# Reshaping a nanobody against a Streptomyces protein

The target is a peptidoglycan binding-like domain-containing protein from Streptomyces.

Target sequence: MPPPPAAKDPRCPTPVPPAPLAPTLRYGDSGAEVEKLQRLLAARGVYSGKFDGKYGTRTENAVSTFQWQNDIEGDDWGVYGPATRRALEG

Starting nanobody, numbered sequentially rather than by an antibody scheme: QVQLQESGGGLVQAGGSLRLSCAASGSLVSRLDMGWYRQAPGKQRELVAVIAGEDTWYADSVKGRFTISRDNAKNTVYLQMDSLRPEDTAVYYCNARYRGSPPVDYWGQGTQVTVSS

Predicted starting complex, target first:
């Protein structure tokens, strides 16, 4: 005969999984997140192109310059990765 | 692999001009992003100019007085410094960044700029 199941304490919290990382943006990407990035880079004085939501050469150059200004480590130059996003948006 | 050689520093009177050069070997300057830093004695290093692709950026302290440019034929990046002030006195370093994975950067040895009043 199996023993009766032990009483469970329902107050024991379940761990919450970590939030997914925000997407990395790079040359060739497009959309609202790229337009938001372009506006943020313009506010920092490193982007003077159109806010067209297209991650082209001008956006890539601006990300590279921002990374230089802020000594960003952990992202490729010209790629809007987690470290660069944290510095710009955090 | 990439080597950077700075030149053009020296002593100049306030109001004068200098052009710093950063000659590259081991890569074409057209494939590099280039920046100039300066460091005065007892101060932290300051980024003063960047050329990324064809886009340029300048620190507020030098905007309107300094101009960064590339000369692909000479494989050299320049920093034209006009209307120099004693507070521009520093060692100037060029720094190059190759866009790739992993990210890599390269440094020159530095060139002294001294602006006398």
């Amino acid at each position: 005969m199996p023993p009766p199941p032990a009483a469970k304490d329902p107050r024991c919290p379940t761990p919450v999984p970590p939030a997914p990382l925000a997407p990395t943006l790079r040359y060739g990407d497009s959309g609202a997140e790229v337009e938001k990035l372009q506006r943020l880079l313009a506010a920092r004085g490193v982007y003077s192109g159109k806010f067209d939501g297209k991650y082209g050469t001008r956006t890539e150059n601006a990300v590279s310059t921002f990374q230089w200004q802020n000594d960003i480590e952990g992202d490729d130059w010209g790629v809007y990765g987690p470290a660069t996003r944290r510095a710009l948006e955090g | 692999q990439v080597q950077l050689q700075e030149s053009g520093g020296g002593l100049v009177q306030a109001g004068g001009s200098l052009r710093l050069s950063c000659a590259a070997s081991g890569s074409l300057v057209s494939r590099l992003d280039m920046g100039w830093y300066r460091q005065a004695p007892g101060k932290q290093r300051e980024l003063v100019a960047v050329i990324a692709g064809e886009d340029t950026w300048y620190a507020d302290s030098v905007k309107g007085r300094f101009t960064i440019s590339r000369d692909n034929a000479k494989n050299t990046v320049y920093l034209q410094m006009d209307s120099l002030r004693p507070e521009d006195t520093a060692v100037y370093y060029c720094n190059a960044r190759y866009r790739g994975s992993p990210p890599v950067d390269y440094w020159g040895q530095g060139t002294q700029v001294t602006v006398s009043s």

Every structure and effect here is a computed prediction, and none is measured.

## CDR1 and CDR3

Round 1. What happens when binder Asp33 goes to Phe, Pro103 to Ile and Val104 to Phe? Asp33 hydrogen-bonds to target Ser64 and touches Trp68, Pro103 rests on target Asp76 and Trp77, and Val104 grazes Trp77.

Prediction: Predicted affinity decreases, so the start remains the incumbent, the best design so far. Phe33 touches more of the target but loses the Ser64 bond, and new backbone bonds reach Trp77. The lost polar contact may matter, though no substitution is tested alone.

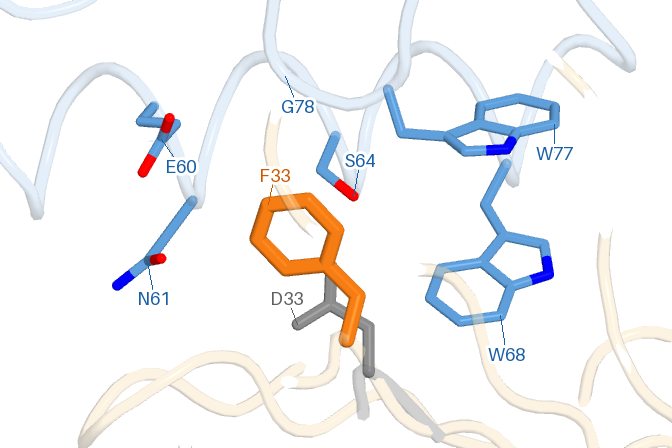
Asp33 to Phe near target Ser64, Trp68 and Trp77, with the old side chain gray, the new one orange and target residues blue. Each close-up shows one of several predicted models, with close polar atoms joined by dashes; the text follows the consensus of the predictions, so the two can differ.

Round 2. How does binder Ser101 to Asp fare? The serine only brushes target Asp76.

Prediction: It is far inferior by the score. Asp101 sits close to Asp76, and their negative charges probably repel.

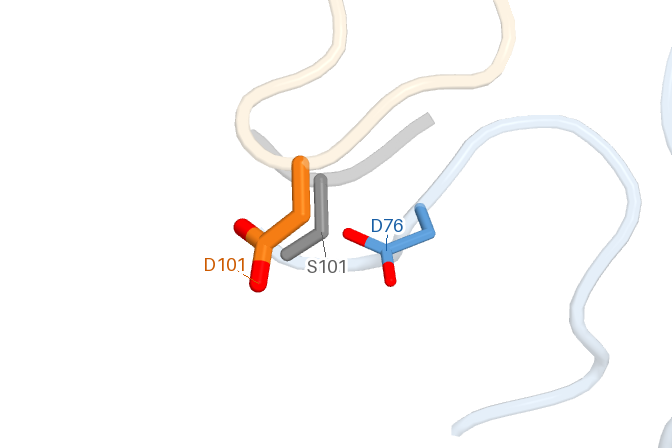
Ser101 to Asp beside target Asp76.

Round 3. What about binder Arg99 to Ile, Gly100 to Asn and Ser101 to Tyr? Arg99 forms a salt bridge with target Glu60, hydrogen-bonds to Asn61 and touches Trp77. The other two skim target Asp76.

Prediction: The trio is predicted to diminish binding greatly. No reliable bound arrangement emerges, perhaps partly because isoleucine cannot make arginine's polar contacts.

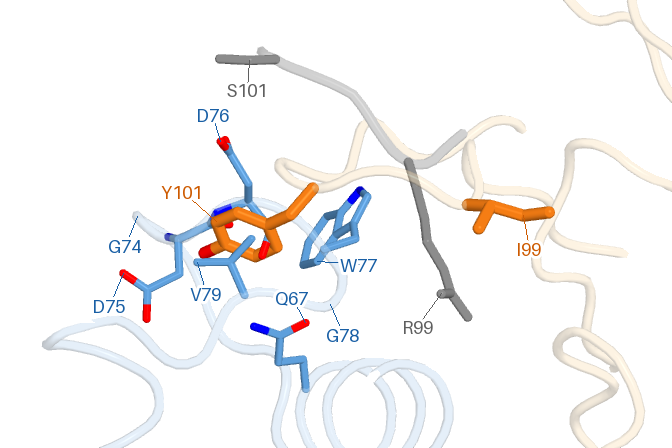
Arg99 to Ile and Ser101 to Tyr, overlaid on the earlier pose near target Asp76 and Trp77.

Round 4. What follows from binder Gly35 to Asp, Arg99 to Tyr and Pro103 to Ala? Gly35 hardly reaches target Trp68, while Arg99 and Pro103 both lie against Trp77.

Prediction: Predicted affinity decreases sharply, and the nanobody cannot be placed with confidence. Losing Arg99 is again a suspect, but any of the three could contribute.

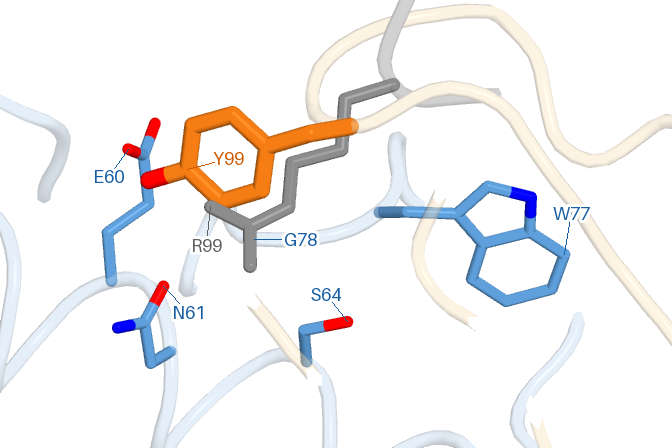
Arg99 to Tyr, overlaid on the earlier pose near target Glu60, Asn61 and Trp77.

## CDR2 beside target Arg58

Round 5. Does length matter in binder Asp55 to Glu? The aspartate pairs with the charge of target Arg58 and hydrogen-bonds to Asn61.

Prediction: The variant is much inferior by the score. Glu55 keeps the salt bridge but lets go of Asn61, and new CDR3 backbone bonds to target Trp77 do not compensate. The shorter acid seems sized to serve both partners.

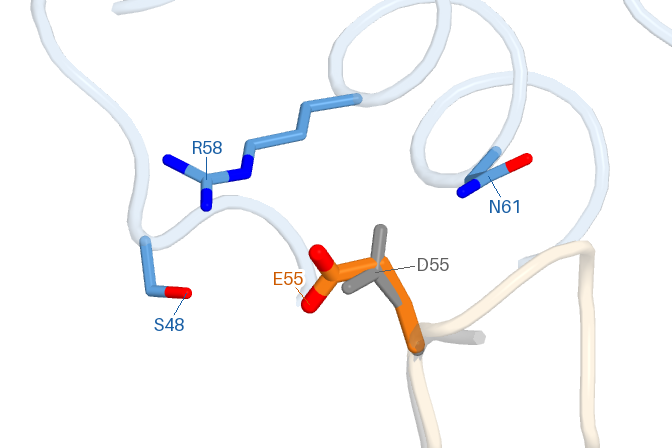
Asp55 to Glu with target Arg58 and Asn61.

## Around target Trp68

Round 6. What does binder Met34 to Ile do? The methionine makes only glancing contact with target Trp68.

Prediction: It is predicted to boost binding, and Ile34 joins the incumbent. Contact with Trp68 stays marginal and does not explain the gain. The branched side chain might steady the nanobody's own fold.

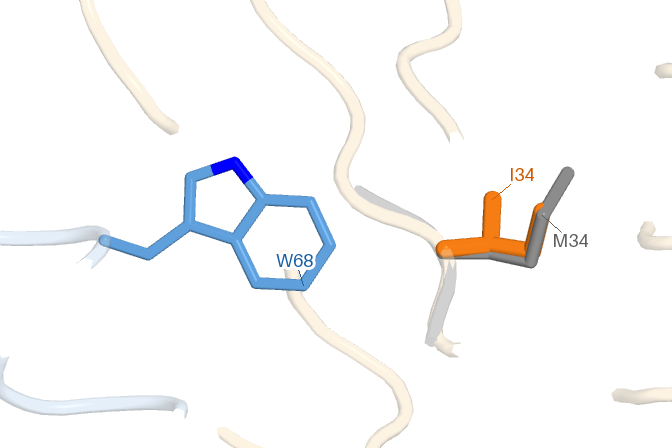
Met34 to Ile near target Trp68.

Round 7. What if binder Arg97 goes to Ala? Its long side chain lies against target Trp68 and Trp77.

Prediction: Predicted affinity decreases steeply, with no dependable complex. Alanine is presumably too short to cover the rings.

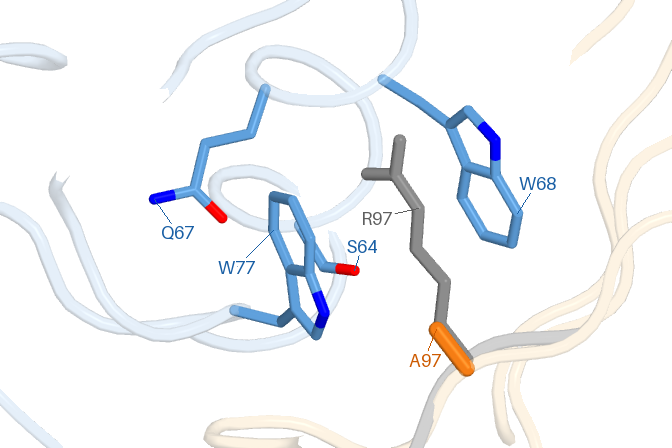
Arg97 to Ala, overlaid on the earlier pose by target Trp68 and Trp77.

Round 8. And binder Arg97 to Lys, against those same tryptophans?

Prediction: Lysine is superior by the score and is carried forward. It touches both rings, while binder Gly100 and Ser101 gain backbone bonds to target Trp77. Some contacts lapse, including binder Tyr37's hydrogen bond to Trp68. A long, positive side chain appears to suit this aromatic surface.

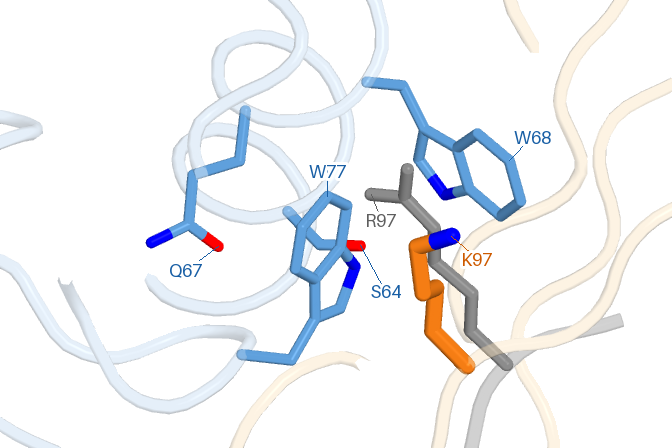
Arg97 to Lys with target Trp68 and Trp77.

Round 9. How does binder Asn95 to Ile turn out? In the incumbent, the asparagine leans on target Trp68.

Prediction: It is predicted to diminish binding strongly. Ile95 still meets Trp68, but binder Ser101 loses its backbone bond to target Trp77. A branched, nonpolar residue here may shift CDR3.

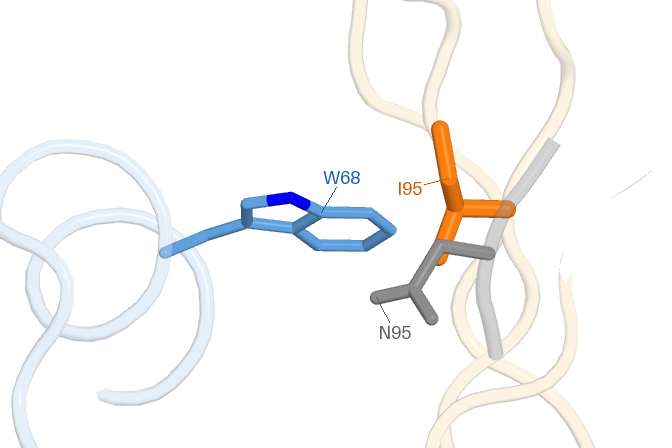
Asn95 to Ile beside target Trp68.

Round 10. What of binder Asn95 to Asp, at the same Trp68 contact?

Prediction: Predicted affinity is essentially unchanged, and Asn95 stays. Aspartate keeps the contact and closely resembles asparagine, suggesting that shape and polarity matter more here than charge.

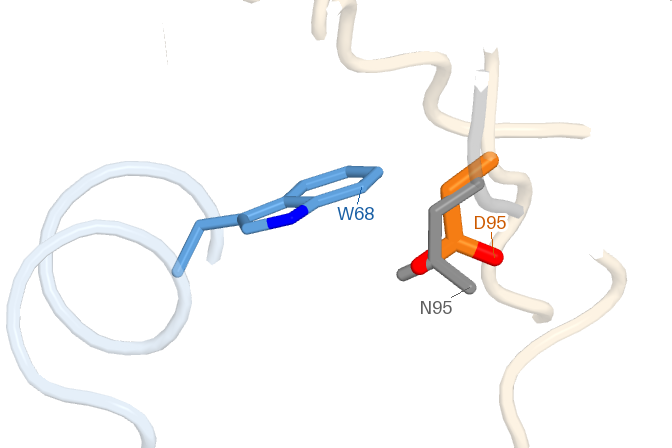
Asn95 to Asp beside target Trp68.

## CDR3 along target Glu60 and Trp77

Round 11. What is the effect of binder Arg99 to Lys? The arginine holds a salt bridge to target Glu60 and a hydrogen bond to Asn61.

Prediction: Predicted affinity decreases greatly. Lys99 keeps the Asn61 bond and touches target Glu60, Ser64 and Trp77, but the salt bridge is gone. Arginine's broad tip probably spans partners that lysine's amine cannot.

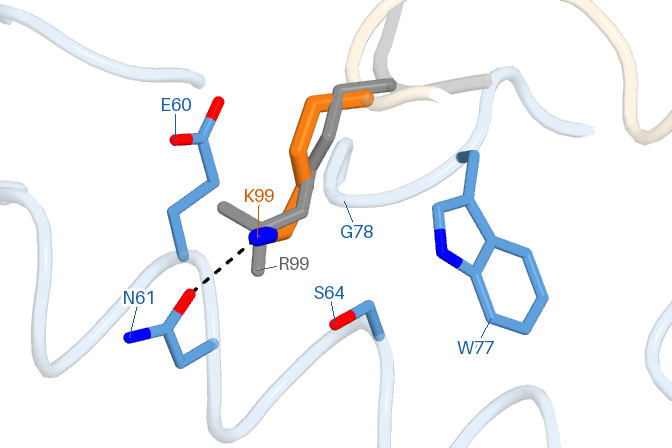
Arg99 to Lys among target Glu60, Asn61, Ser64 and Trp77.

Round 12. Where does binder Pro103 to Val lead? The proline now sits against target Glu73 and Trp77.

Prediction: Valine is far inferior by the score. It retains Trp77 but loses Glu73. Proline's rigid ring may help hold the loop in shape.

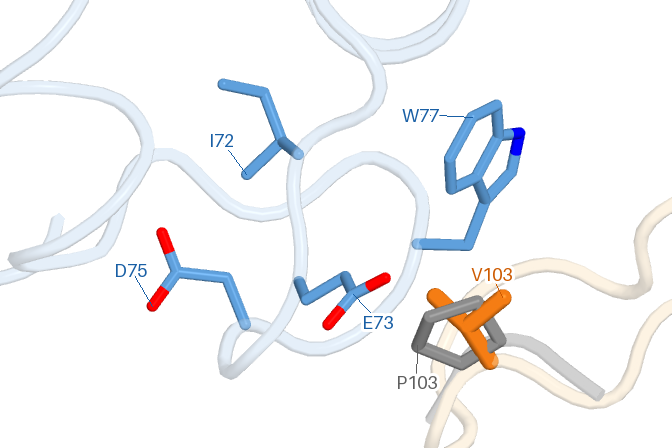
Pro103 to Val near target Glu73 and Trp77.

## CDR2 and the target's helical face

Round 13. What comes of binder Ala52 to Val? The alanine nestles against target Asn61 and bonds to it through the backbone.

Prediction: The substitution is predicted to diminish binding severely. Val52 keeps that bond and reaches target Trp68, but other binder residues lose contacts with Ser64, Gln69 and Arg58. The extra bulk likely nudges the surfaces out of register.

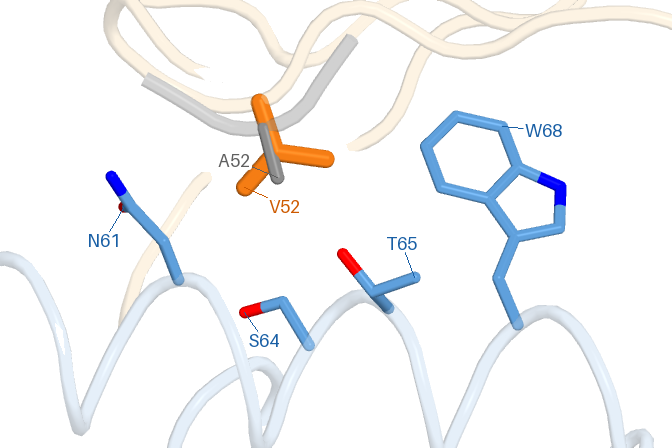
Ala52 to Val with target Asn61, Ser64 and Trp68.

Round 14. How do binder Val50 to Gln, Trp57 to Tyr and Pro103 to His act together? Val50 touches target Trp68, Trp57 covers target Thr65 and Gln69, and Pro103 meets target Glu73 and Trp77.

Prediction: Predicted affinity decreases sharply, leaving no trustworthy pose. Several packing surfaces change at once, so the cause cannot be singled out.

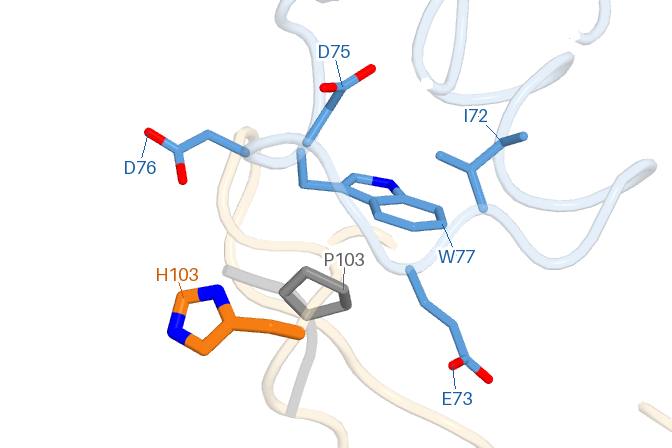
Pro103 to His, overlaid on the earlier pose near target Glu73 and Trp77.

Round 15. What happens with binder Asp55 to Phe? The aspartate still links target Arg58 and Asn61.

Prediction: The design is greatly inferior by the score, and its placement is uncertain. A phenyl ring can supply neither the salt bridge nor the hydrogen bond, which plausibly explains the loss.

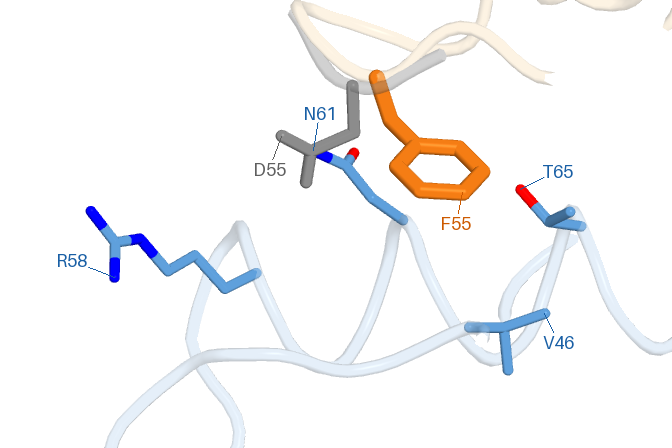
Asp55 to Phe near target Arg58 and Asn61.

## The CDR1 and CDR3 loops

Round 16. What results from binder Arg31 to Ser, Lys97 back to Arg and Gly100 to Arg? Arg31 has no lasting target contact, Lys97 lies on target Trp68 and Trp77, and Gly100 bonds to Trp77's backbone.

Prediction: Predicted affinity increases, and all three enter the incumbent. Arg97 covers both rings, and Ser31 still lacks a steady partner. Arg100 keeps the backbone bond, reaches target Tyr27 and takes over the Glu60 salt bridge from binder Arg99. That may help, but this round cannot divide the credit.

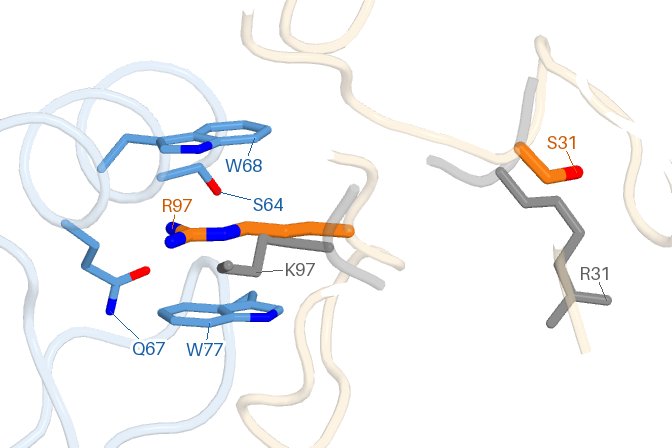
Lys97 to Arg and Arg31 to Ser, with target Trp68 and Trp77.

Round 17. What if only binder Arg100 goes back to Gly? The arginine engages target Tyr27, Glu60 and Trp77.

Prediction: The reversal is predicted to diminish binding, so Arg100 stays. Gly100 merely grazes target Asp76, and binder residues 100, 101 and 104 lose their backbone bonds to Trp77, although Arg99 regains the salt bridge. Arg100 thus appears to contribute in its own right, perhaps by anchoring the loop.

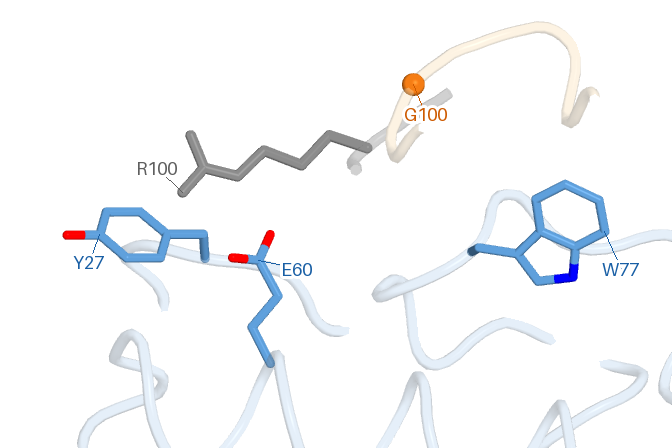
Arg100 to Gly with target Tyr27, Glu60 and Trp77.

Round 18. How does binder Ile34 to Pro play out? The isoleucine scarcely contacts target Trp68.

Prediction: Proline is far inferior by the score, with no well-defined complex. It lacks a backbone NH and may distort the strand carrying neighboring binder Asp33.

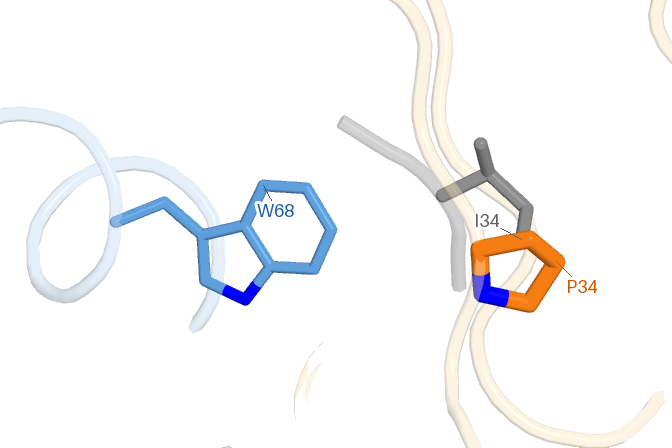
Ile34 to Pro near target Trp68.

## The whole interface

The best design comes from round 16 and is far superior to the start by the score. It carries Arg31 to Ser, Met34 to Ile and Gly100 to Arg.

Final sequence: QVQLQESGGGLVQAGGSLRLSCAASGSLVSSLDIGWYRQAPGKQRELVAVIAGEDTWYADSVKGRFTISRDNAKNTVYLQMDSLRPEDTAVYYCNARYRRSPPVDYWGQGTQVTVSS

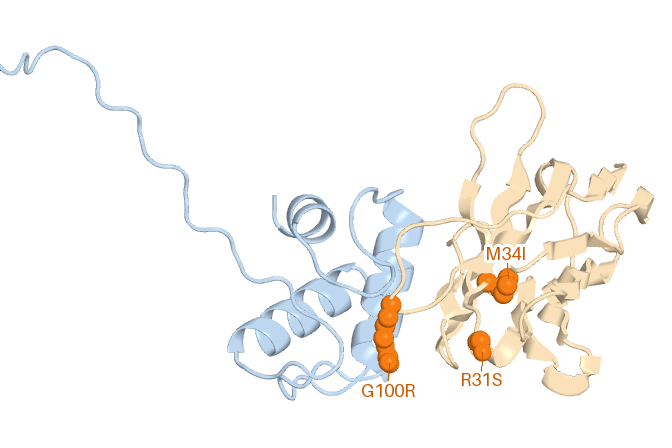
The final complex, with the target pale blue, the binder pale orange and side chains that differ from the start as orange spheres.

The predictions favor a binder that surrounds target Trp68, here with Asp33, Tyr37, Leu47, Val50, Asn95 and Arg97. Binder position 95 suits a compact polar residue, Asn or Asp, and 97 a long, positive one, Arg or Lys, that also reaches target Trp77. Along the helical face, they favor a small Ala52 and a short, acidic Asp55 for target Asn61 and Arg58, with binder Trp57 covering Thr65 and Gln69.

In CDR3, they favor backbone bonds to target Trp77, proline at 103 and an arginine paired with target Glu60, preferably from position 100, where it also meets Tyr27. Binder Ile34 helps with little direct contact, while Ser31's contribution is unresolved. The substitutions to avoid are a negative charge at 101 beside target Asp76, extra bulk at 52 or 55, isoleucine at 95, alanine at 97, proline at 34, and replacement of Arg99 while it supplies the salt bridge.